# Reading a nanobody interface on the cyanophycin synthase-like N-terminal domain-containing protein from Berryella wangjianweii

Target sequence (possibly one domain of the protein): MQAGDPRQSRFQVRRIRIRADRLECTVCVPCPELRRTTPKIAQEALAMRPSLAHHACINERGRTFRAVLDDTATPHLFEHFVVDCQVRRAHDAHRTFVGTTCWICEREGLALVELSFADDLQALDAVREAAGLMNELLGRCCS

Starting nanobody, numbered sequentially along the chain shown: DVQLVESGGGLVQPGGSLRLSCAASESISRFFIMAWYRQGPGEQRELVAVIAGSGNANYADSVKGRFTISRDNAKNMVYLLMSNLRPEDTAVYYCNRGGFSPWGQGTQVTVSS

Computed backbone of the complex, before any changes:
């Protein structure tokens, strides 16, 4: 049951619950060493999506996601990928999306990512795309 | 859902001080940040202060130097120490973890002569 499970993607979206005011995504990062970003992961994430640097972000280091990007939880990076994917699907430049992330059980790599949304089907597509970006990113940065 | 109960508000004169408390129903150590917001009459809710698990904090420009956010993980408490209060600080103050429901009832702070 351990190593070799074909479902061992490096970033897993385990459950999505649609609430009136948000999506709740339960995500898992099975590999402990991939649960925090590094400067290398940050550099590669910005190469994939430069707009991440400018996302407004409530954090202890500043007012943008760039302030914490090189040392934050990888589920927090996923949150910002989903925000980015939602913005790109929304044609209205005034449409904004917000999110927040916390650990459900950090020791198991299990986190809750909450995201506002406009259209539930577009939001689900955004989550699917963001998960793909996370797995591409973590695959390139894992040796 | 995490339940959050705010307390410690009241009527205070300009220049006075108050300490707000936020009791959480779950361990706050798992949250990346905890924050205080406020909403004045006829206004939108605004971010006032944020504190990370590390204890590092960030503040809105309007309160920087006058307010201090802190946390006590052992007691599942978040605090906001407000000093040198001004009439424009009059608002209902809320504790939250990211701006999503559920919100608590808040605690009213009124700064008036």
């Amino acid at each position: 049951m351990q190593a070799g499970d074909p479902r061992q993607s490096r970033f897993q979206v385990r459950r999505i619950r649609i609430r009136a005011d948000r999506l709740e995504c339960t995500v898992c990062v099975p590999c402990p060493e991939l649960r925090r970003t590094t400067p290398k992961i940050a550099q590669e994430a910005l190469a994939m999506r430069p707009s991440l640097a400018h996302h407004a972000c409530i954090n202890e280091r500043g007012r943008t996601f760039r302030a914490v990007l090189d040392d934050t939880a990888t589920p927090h990076l996923f949150e910002h990928f989903v925000v980015d994917c939602q913005v790109r699907r929304a044609h209205d430049a005034h449409r904004t999306f917000v999110g927040t992330t916390c650990w459900i059980c950090e020791r198991e790599g299990l986190a809750l990512v909450e995201l506002s949304f406009a259209d539930d089907l577009q939001a689900l597509d955004a989550v699917r795309e963001a998960a793909g970006l996370m797995n591409e990113l973590l695959g390139r940065c894992c040796s | 859902d995490v339940q959050l109960v705010e307390s410690g508000g009241g009527l205070v004169q300009p220049g006075g001080s108050l300490r707000l408390s936020c009791a959480a129903s779950e361990s706050i150590s798992r949250f990346f940040i905890m924050a205080w917001y406020r909403q004045g009459p006829g206004e939108q809710r605004e971010l006032v202060a944020v504190i990370a698990g590390s204890g590092n904090a960030n503040y809105a420009d309007s309160v920087k130097g006058r307010f201090t956010i802190s946390r006590d993980n052992a007691k599942n408490m978040v605090y906001l120490l407000m000093s040198n209060l001004r009439p424009e600080d009059t608002a209902v103050y809320y504790c939250n973890r990211g701006g999503f429901s559920p919100w608590g009832q808040g605690t009213q702070v009124t700064v008036s002569s």

The structures and the binding outcomes in this document are all computed; none of them is an experimental finding.

## The CDR1 tip and the end of CDR3

### Trial 1

Problem: What happens when three nonpolar binder residues change together, as Phe32Val (CDR1) + Val50Leu (CDR2) + Phe100His (CDR3)?

Solution: The trio ranks worse than the parent sequence, which stays as it is. In the parent, Phe32 packs on the target's Ala73, His76, Thr101, Cys102 and Trp103, Val50 on Ile58, and Phe100 on a broad patch from Arg22 and Val98 to Ser116. The model does not settle on a placement for the variant, so its new contacts cannot be read. Histidine is smaller and more polar than phenylalanine, which may suit that patch poorly, but the three mutations are not separated.

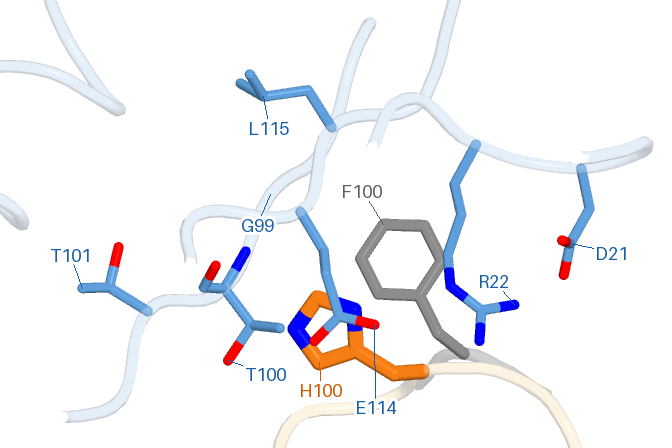
Phe100His, with the old side chain in gray, the new one in orange and target residues including Arg22, Thr100, Glu114 and Leu115 in blue; the variant is laid onto the parent's pose. Throughout, dashed lines are the polar contacts of just the one model drawn; a bond that most other predictions lack is treated as absent in the text.

### Trial 2

Problem: Can the binder take Phe31Ile (CDR1) + Gly98Asn + Ser101Gly (both CDR3)?

Solution: This set is disfavored by the calculation, and the parent sequence is kept. Phe31 packs on the target's Cys102, and Gly98 only grazes Thr100. Ser101 does more: its side chain hydrogen-bonds to Asp21 and Arg22, and its backbone also bonds to Arg22. Glycine has no side chain to replace the first two bonds, a likely cost. No reliable pose emerges, so the share of each mutation stays unknown.

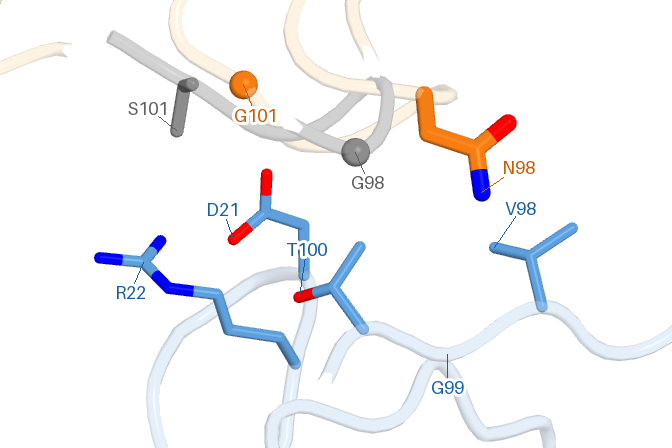
Ser101Gly and Gly98Asn near the target's Asp21, Arg22, Val98, Gly99 and Thr100.

### Trial 3

Problem: What if Phe31Ile returns with different partners, as Ser29Trp + Phe31Ile (CDR1) + Ser101Pro (CDR3)?

Solution: The modelled interface improves, and this triple mutant becomes the parent sequence. The contacts do not make the reason obvious. Trp29, like Ser29 before it, has no steady target contact. Ile31 touches Thr101 and Cys102 only lightly, and Pro101 gives up the hydrogen bonds to Asp21 and Arg22 for a light touch on Val98. Elsewhere, the binder's Ile33 and Val50 now pack on Asn59, while Arg30 loses its side-chain hydrogen bond to the backbone of Trp103 and Arg97 its backbone bond to Thr100. Ile31 is at least tolerated in this company.

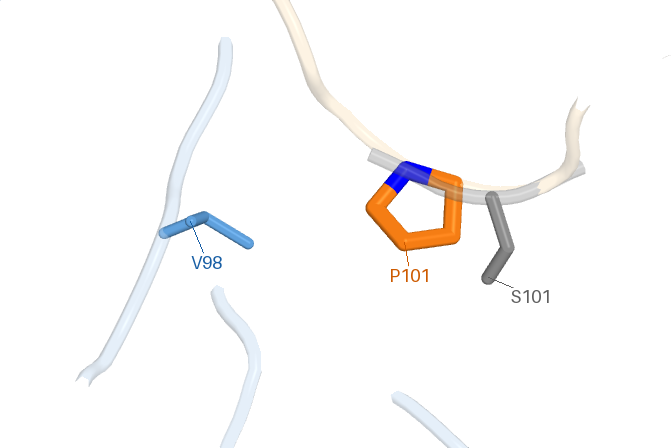
Ser101Pro beside the target's Val98, with the old binder laid onto the new pose.

## Arginines, the CDR2 face and Phe100

### Trial 4

Problem: Does the interface need its arginines, or will Arg30Ile (CDR1) + Ala57Tyr (CDR2) + Arg97Thr (CDR3) do?

Solution: The combination ranks much worse, so the parent sequence stands. Arg30 packs on the target's Trp103 and shares a backbone-to-backbone hydrogen bond with it; Ala57 merely brushes Glu60. Arg97 forms a salt bridge with Glu114, which uncharged threonine cannot keep. That loss probably matters, although the variant has no dependable pose and the other two mutations may contribute.

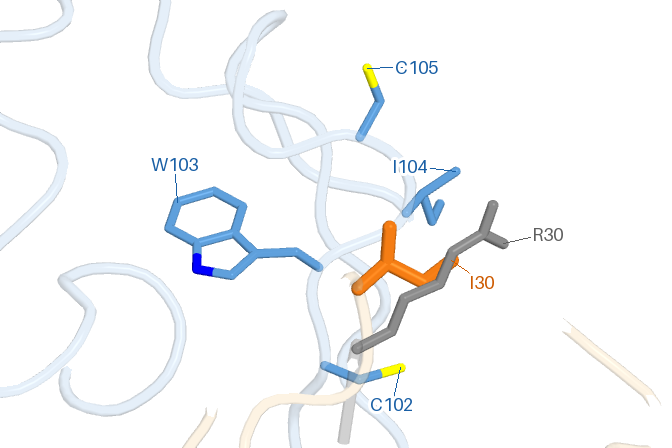
Arg30Ile near the target's Cys102, Trp103, Ile104 and Cys105.

### Trial 5

Problem: How does the binder respond to Ala52Gly + Asn58Lys (CDR2) + Arg97His (CDR3)?

Solution: Binding is predicted to be strongly impaired, and the parent sequence is unchanged. Ala52 and Asn58 both pack on the target's Glu60, while Arg97 holds its salt bridge with Glu114. Histidine is mostly uncharged at neutral pH, so it is probably a weaker partner for Glu114. Lysine's charge is opposite to that of Glu60, yet any attraction there does not rescue the set. The model gives no trustworthy placement that would show why.

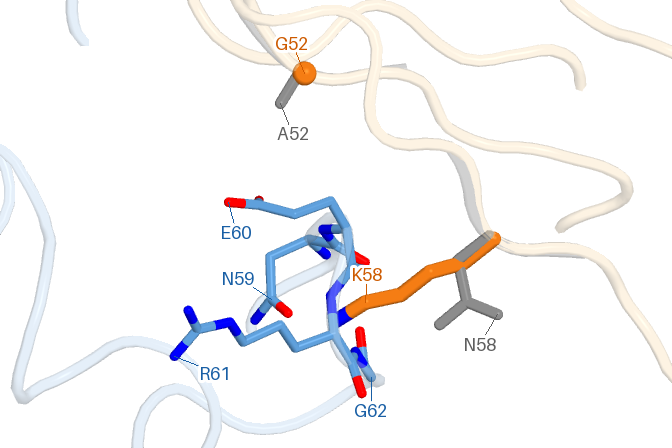
Asn58Lys and Ala52Gly near the target's Asn59, Glu60, Arg61 and Gly62, with the variant laid onto the parent's pose.

### Trial 6

Problem: Can a long, charged side chain stand in for an aromatic one, in Arg30Asn + Ile33Leu (CDR1) + Phe100Arg (CDR3)?

Solution: The calculation strongly disfavors this set, and the parent sequence remains. Phe100 packs on the target's Arg22, Val98, Gly99, Thr100, Glu114 and Leu115. Arginine would bring a positive charge close to Arg22, a plausible penalty. Arg30's contacts with Trp103 and Ile33's packing on Asn59 are also put at risk, and with the pose unresolved the blame cannot be divided.

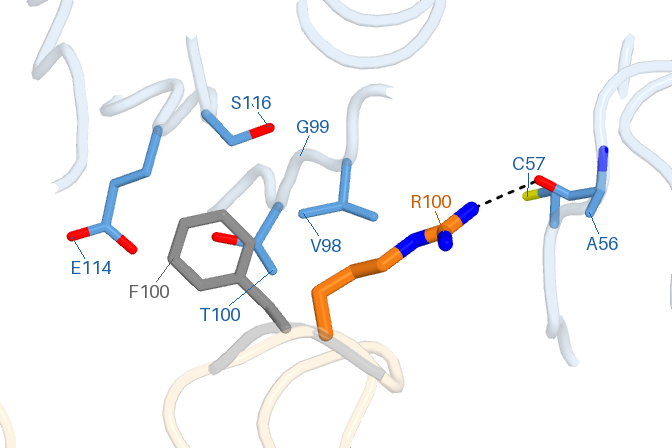
Phe100Arg near target residues including Val98, Gly99, Thr100, Glu114 and Ser116.

## The CDR1 strand contact and the Glu60 side

### Trial 7

Problem: What does Phe32Leu (CDR1) + Asn56Arg (CDR2) + Arg97Lys (CDR3) do?

Solution: There is a large predicted gain, and the triple mutant is the new parent sequence. Leu32 still packs on the target's Ala73, His76 and Thr101; it drops Cys102 and Trp103 but gains a backbone-to-backbone hydrogen bond with Thr101. Lys97 keeps the salt bridge with Glu114, as its positive charge would suggest. Arg56 still packs on Glu60, though it sits near the like-charged Arg61. Ile31 now packs on Cys102. Which mutation drives the gain is not isolated.

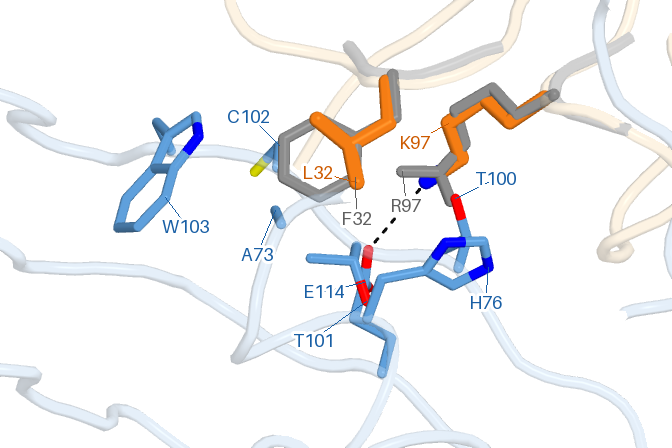
Phe32Leu and Arg97Lys near target residues including Ala73, His76, Thr101, Trp103 and Glu114.

### Trial 8

Problem: Are small adjustments harmless, as in Ile31Leu (CDR1) + Ala52Thr + Arg56Asn (CDR2)?

Solution: The set ranks far below the parent sequence, which is retained. Leu31 still packs on the target's Cys102 and Thr52 on Glu60, whereas Asn56 only skims Glu60. Elsewhere, Leu32 loses its backbone hydrogen bond with Thr101, Val50 loses Ile58, and Ile33 trades Asn59 for Ile58, which Tyr37 also reaches. The lost hydrogen bond may contribute, but these shifts do not fully account for so large a drop.

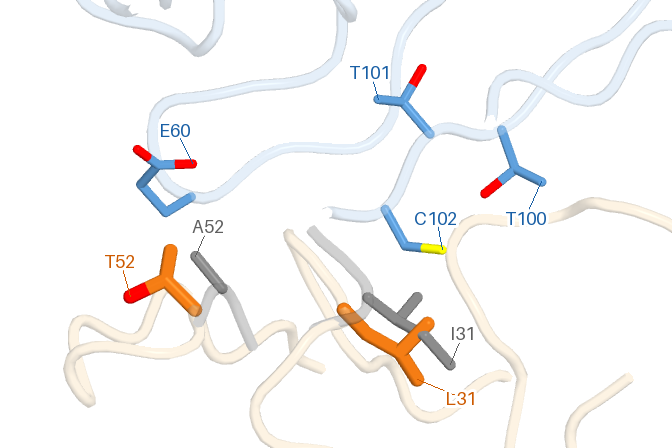
Ile31Leu and Ala52Thr near the target's Glu60, Thr100, Thr101 and Cys102.

### Trial 9

Problem: Does Phe100Arg fare differently in the newer background, alongside Arg30Asn (CDR1) + Asn58Gln (CDR2)?

Solution: It is again strongly disfavored, and the parent sequence carries on. Phe100 still covers the target's patch from Arg22 to Leu115, Arg30 shares its backbone hydrogen bond with Trp103, and Asn58 packs on Glu60. Exchanging a large nonpolar ring for a charged chain is a likely problem. Glutamine is only slightly longer than asparagine, but its own effect is hidden, and no firm pose is available.

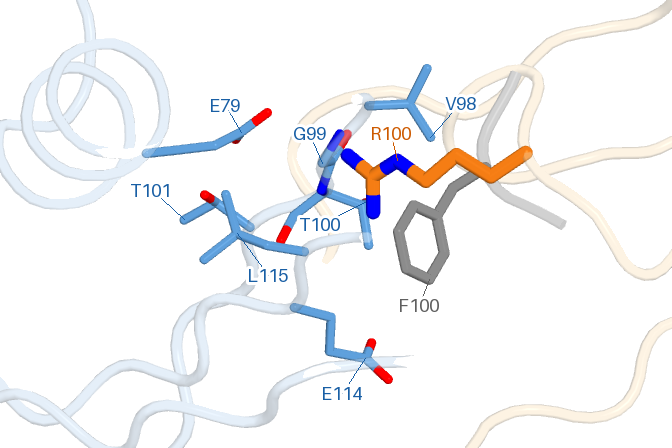
Phe100Arg near target residues including Val98, Gly99, Thr100, Glu114 and Leu115, with the variant laid onto the parent's pose.

## CDR2 around Glu60 and the CDR1 aromatic

### Trial 10

Problem: Arg56 sits near a like charge on the target; does removing it help in Ala52Ser + Arg56Met (CDR2) + Gly98Asp (CDR3)?

Solution: No: the modelled interface deteriorates sharply, and the parent sequence holds. Ala52 and Arg56 pack on the target's Glu60, with Arg56 close to Arg61, while Gly98 barely meets Ile58. Uncharged methionine should ease any repulsion from Arg61, but that is evidently not enough to offset the rest of the set. Without a settled pose, the contacts do not say which mutation costs most.

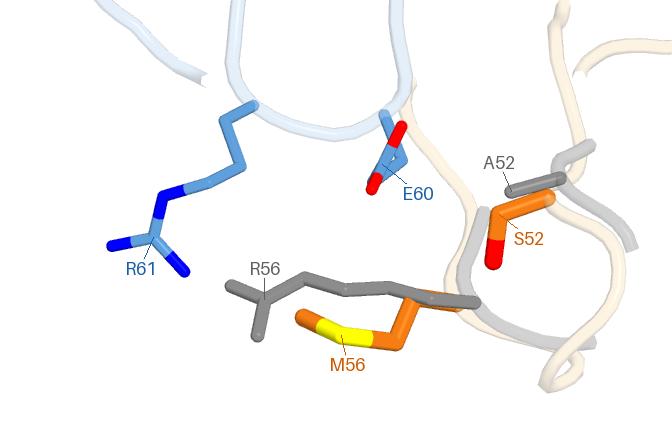
Arg56Met and Ala52Ser near the target's Glu60 and Arg61.

### Trial 11

Problem: What follows from Trp29Phe (CDR1) + Gly53Ser + Arg56Asn (CDR2)?

Solution: This version ranks better and becomes the parent sequence. Trp29 had no steady contact, but Phe29 packs on the target's Cys102, Ile104 and Leu112, a mostly nonpolar group that plausibly suits an aromatic ring. Asn56 still packs on Glu60 and is no longer noted near Arg61. Ser53, like Gly53, makes no steady contact. Arg56Asn also occurs in the poorly ranked Trial 8, so its effect cannot be judged apart from its partners.

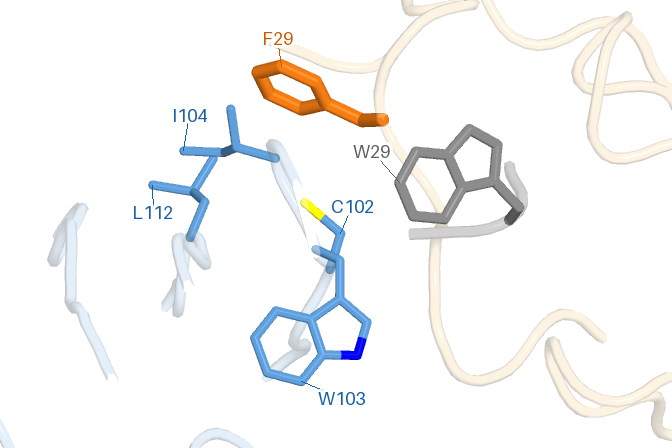
Trp29Phe near the target's Cys102, Trp103, Ile104 and Leu112, with the old binder laid onto the new pose.

### Trial 12

Problem: With Phe29 in place, can the binder accept Ile33Leu (CDR1) + Asn58Lys (CDR2) + Phe100Arg (CDR3)?

Solution: A large predicted loss follows, and the parent sequence stays. Asn58 now packs on the target's Glu60 and its side chain hydrogen-bonds to that residue's backbone; Ile33 packs on Asn59. Phe100 keeps its wide patch, where a charged replacement again looks unsuitable. All three mutations have appeared in earlier low-ranked sets, but never alone, and this variant too lacks a clear pose.

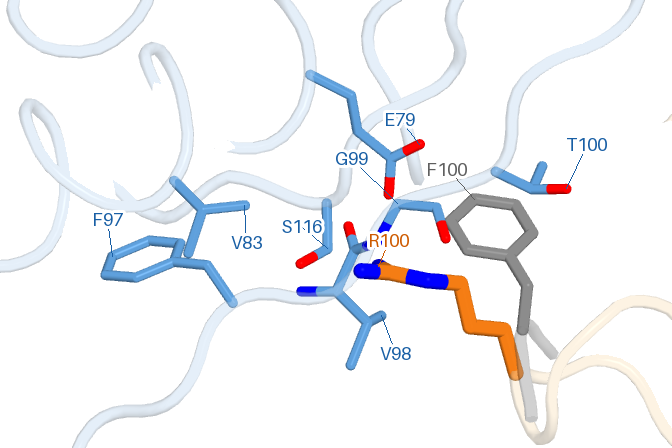
Phe100Arg near target residues including Val98, Gly99, Thr100 and Ser116, with the variant laid onto the parent's pose.

## The CDR1 core, Val50 and the CDR3 anchors

### Trial 13

Problem: How much trimming is tolerated in Leu32Val + Ile33Val (CDR1) + Lys97Asn (CDR3)?

Solution: The trimmed set ranks much worse, leaving the parent sequence in place. Lys97 packs on the target's Thr100 and forms a salt bridge with Glu114; neutral asparagine cannot supply that charge, a probable cost. Leu32 packs on Ala73, His76 and Thr101, and Ile33 on Asn59. Valine is smaller at both positions, but the unresolved pose leaves its share open.

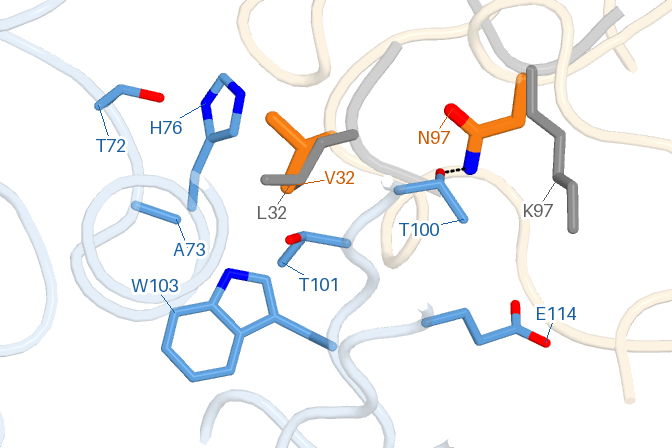
Leu32Val and Lys97Asn near target residues including Ala73, His76, Thr101 and Glu114.

### Trial 14

Problem: What if the same CDR1 pair changes more drastically, with Leu32Lys + Ile33Gly (CDR1) + Val50Ala (CDR2)?

Solution: Binding is predicted to be heavily impaired, and the parent sequence persists. Val50 packs on the target's Ile58 and Asn59, next to Ile33's contact with Asn59. Glycine and alanine offer less nonpolar surface there, which may weaken the packing. Lys32 also puts a charge where leucine packs on Ala73, His76 and Thr101. The model finds no convincing arrangement to apportion the loss.

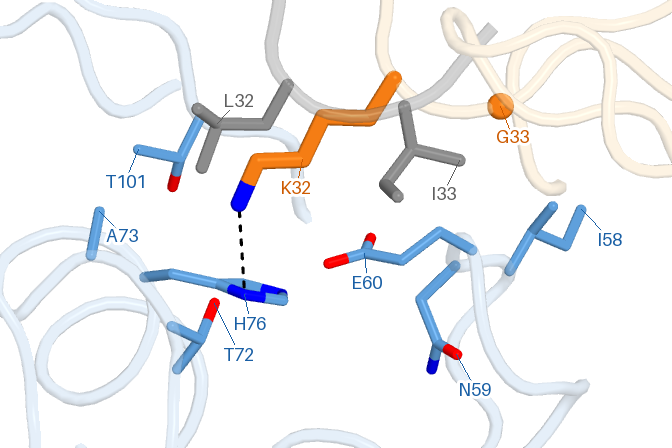
Leu32Lys and Ile33Gly near target residues including Ile58, Asn59, Ala73, His76 and Thr101.

### Trial 15

Problem: Can small polar residues serve in Arg30Ser (CDR1) + Val50Thr (CDR2) + Phe100Ser (CDR3)?

Solution: The calculation disfavors them by a wide margin, so the parent sequence is kept. Arg30 now has a salt bridge with the target's Glu106 as well as its backbone hydrogen bond with Trp103. Val50 packs on Ile58 and Asn59, and Phe100 on the patch from Arg22 to Leu115. Serine is too small to cover what phenylalanine covers, a likely part of the loss, though again no pose is reliable.

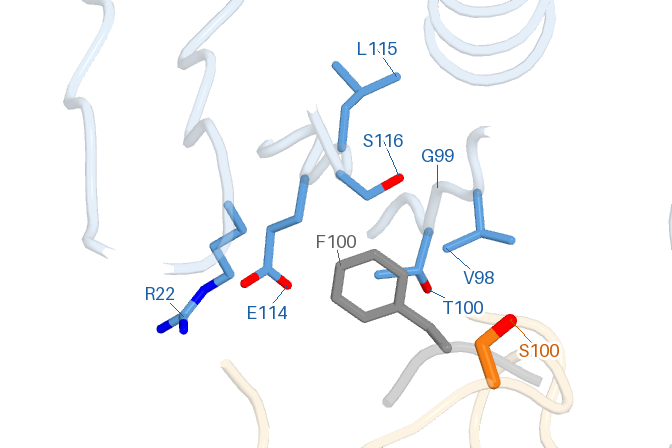
Phe100Ser near target residues including Arg22, Val98, Thr100, Glu114 and Leu115, with the variant laid onto the parent's pose.

## The whole interface

The overall best is the design from Trial 11, which ranks far better than the starting nanobody and has a confident predicted interface.

Final nanobody sequence: DVQLVESGGGLVQPGGSLRLSCAASESIFRILIMAWYRQGPGEQRELVAVIASSGNANYADSVKGRFTISRDNAKNMVYLLMSNLRPEDTAVYYCNKGGFPPWGQGTQVTVSS

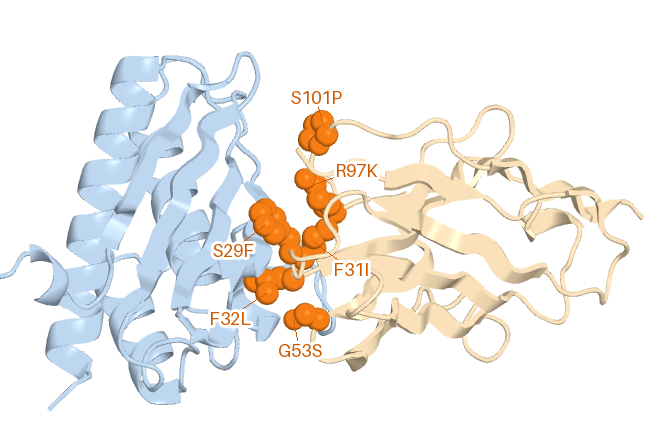
The whole final complex, with the target in pale blue, the binder in pale orange and the side chains that differ from the start as orange spheres.

## What this target wants from a binder

The predictions favor a large nonpolar aromatic at position 100, over the target's patch from Arg22 and Val98 to Leu115. Histidine, arginine and serine there all sit in lower-ranked sets. At position 97 they favor a positive charge facing Glu114: arginine and lysine both keep the salt bridge, while sets with threonine, histidine or asparagine fall behind.

In CDR1, Phe29 suits the Cys102, Ile104 and Leu112 group, and Leu32 suits Ala73, His76 and Thr101; valine or lysine at position 32 appears only in poorer sets. Keeping Arg30 looks prudent, given its contacts with Trp103 and Glu106, since isoleucine, asparagine and serine all come with losses. Ile33 and Val50 are best left as medium-sized nonpolar residues near Ile58 and Asn59, for no tested replacement ranks well.

Around Glu60, the predictions favor keeping Ala52 and Asn58. Position 56 is less clear: arginine and asparagine each occur in improved designs. Ser101Pro comes with a gain that its contacts leave unexplained.

What to avoid, then, is polar or charged replacement of Phe100, loss of positive charge at position 97, and casual changes to the CDR1 and CDR2 residues already in contact. Because every trial combines three mutations, these are inferences about positions, not proof of any single effect.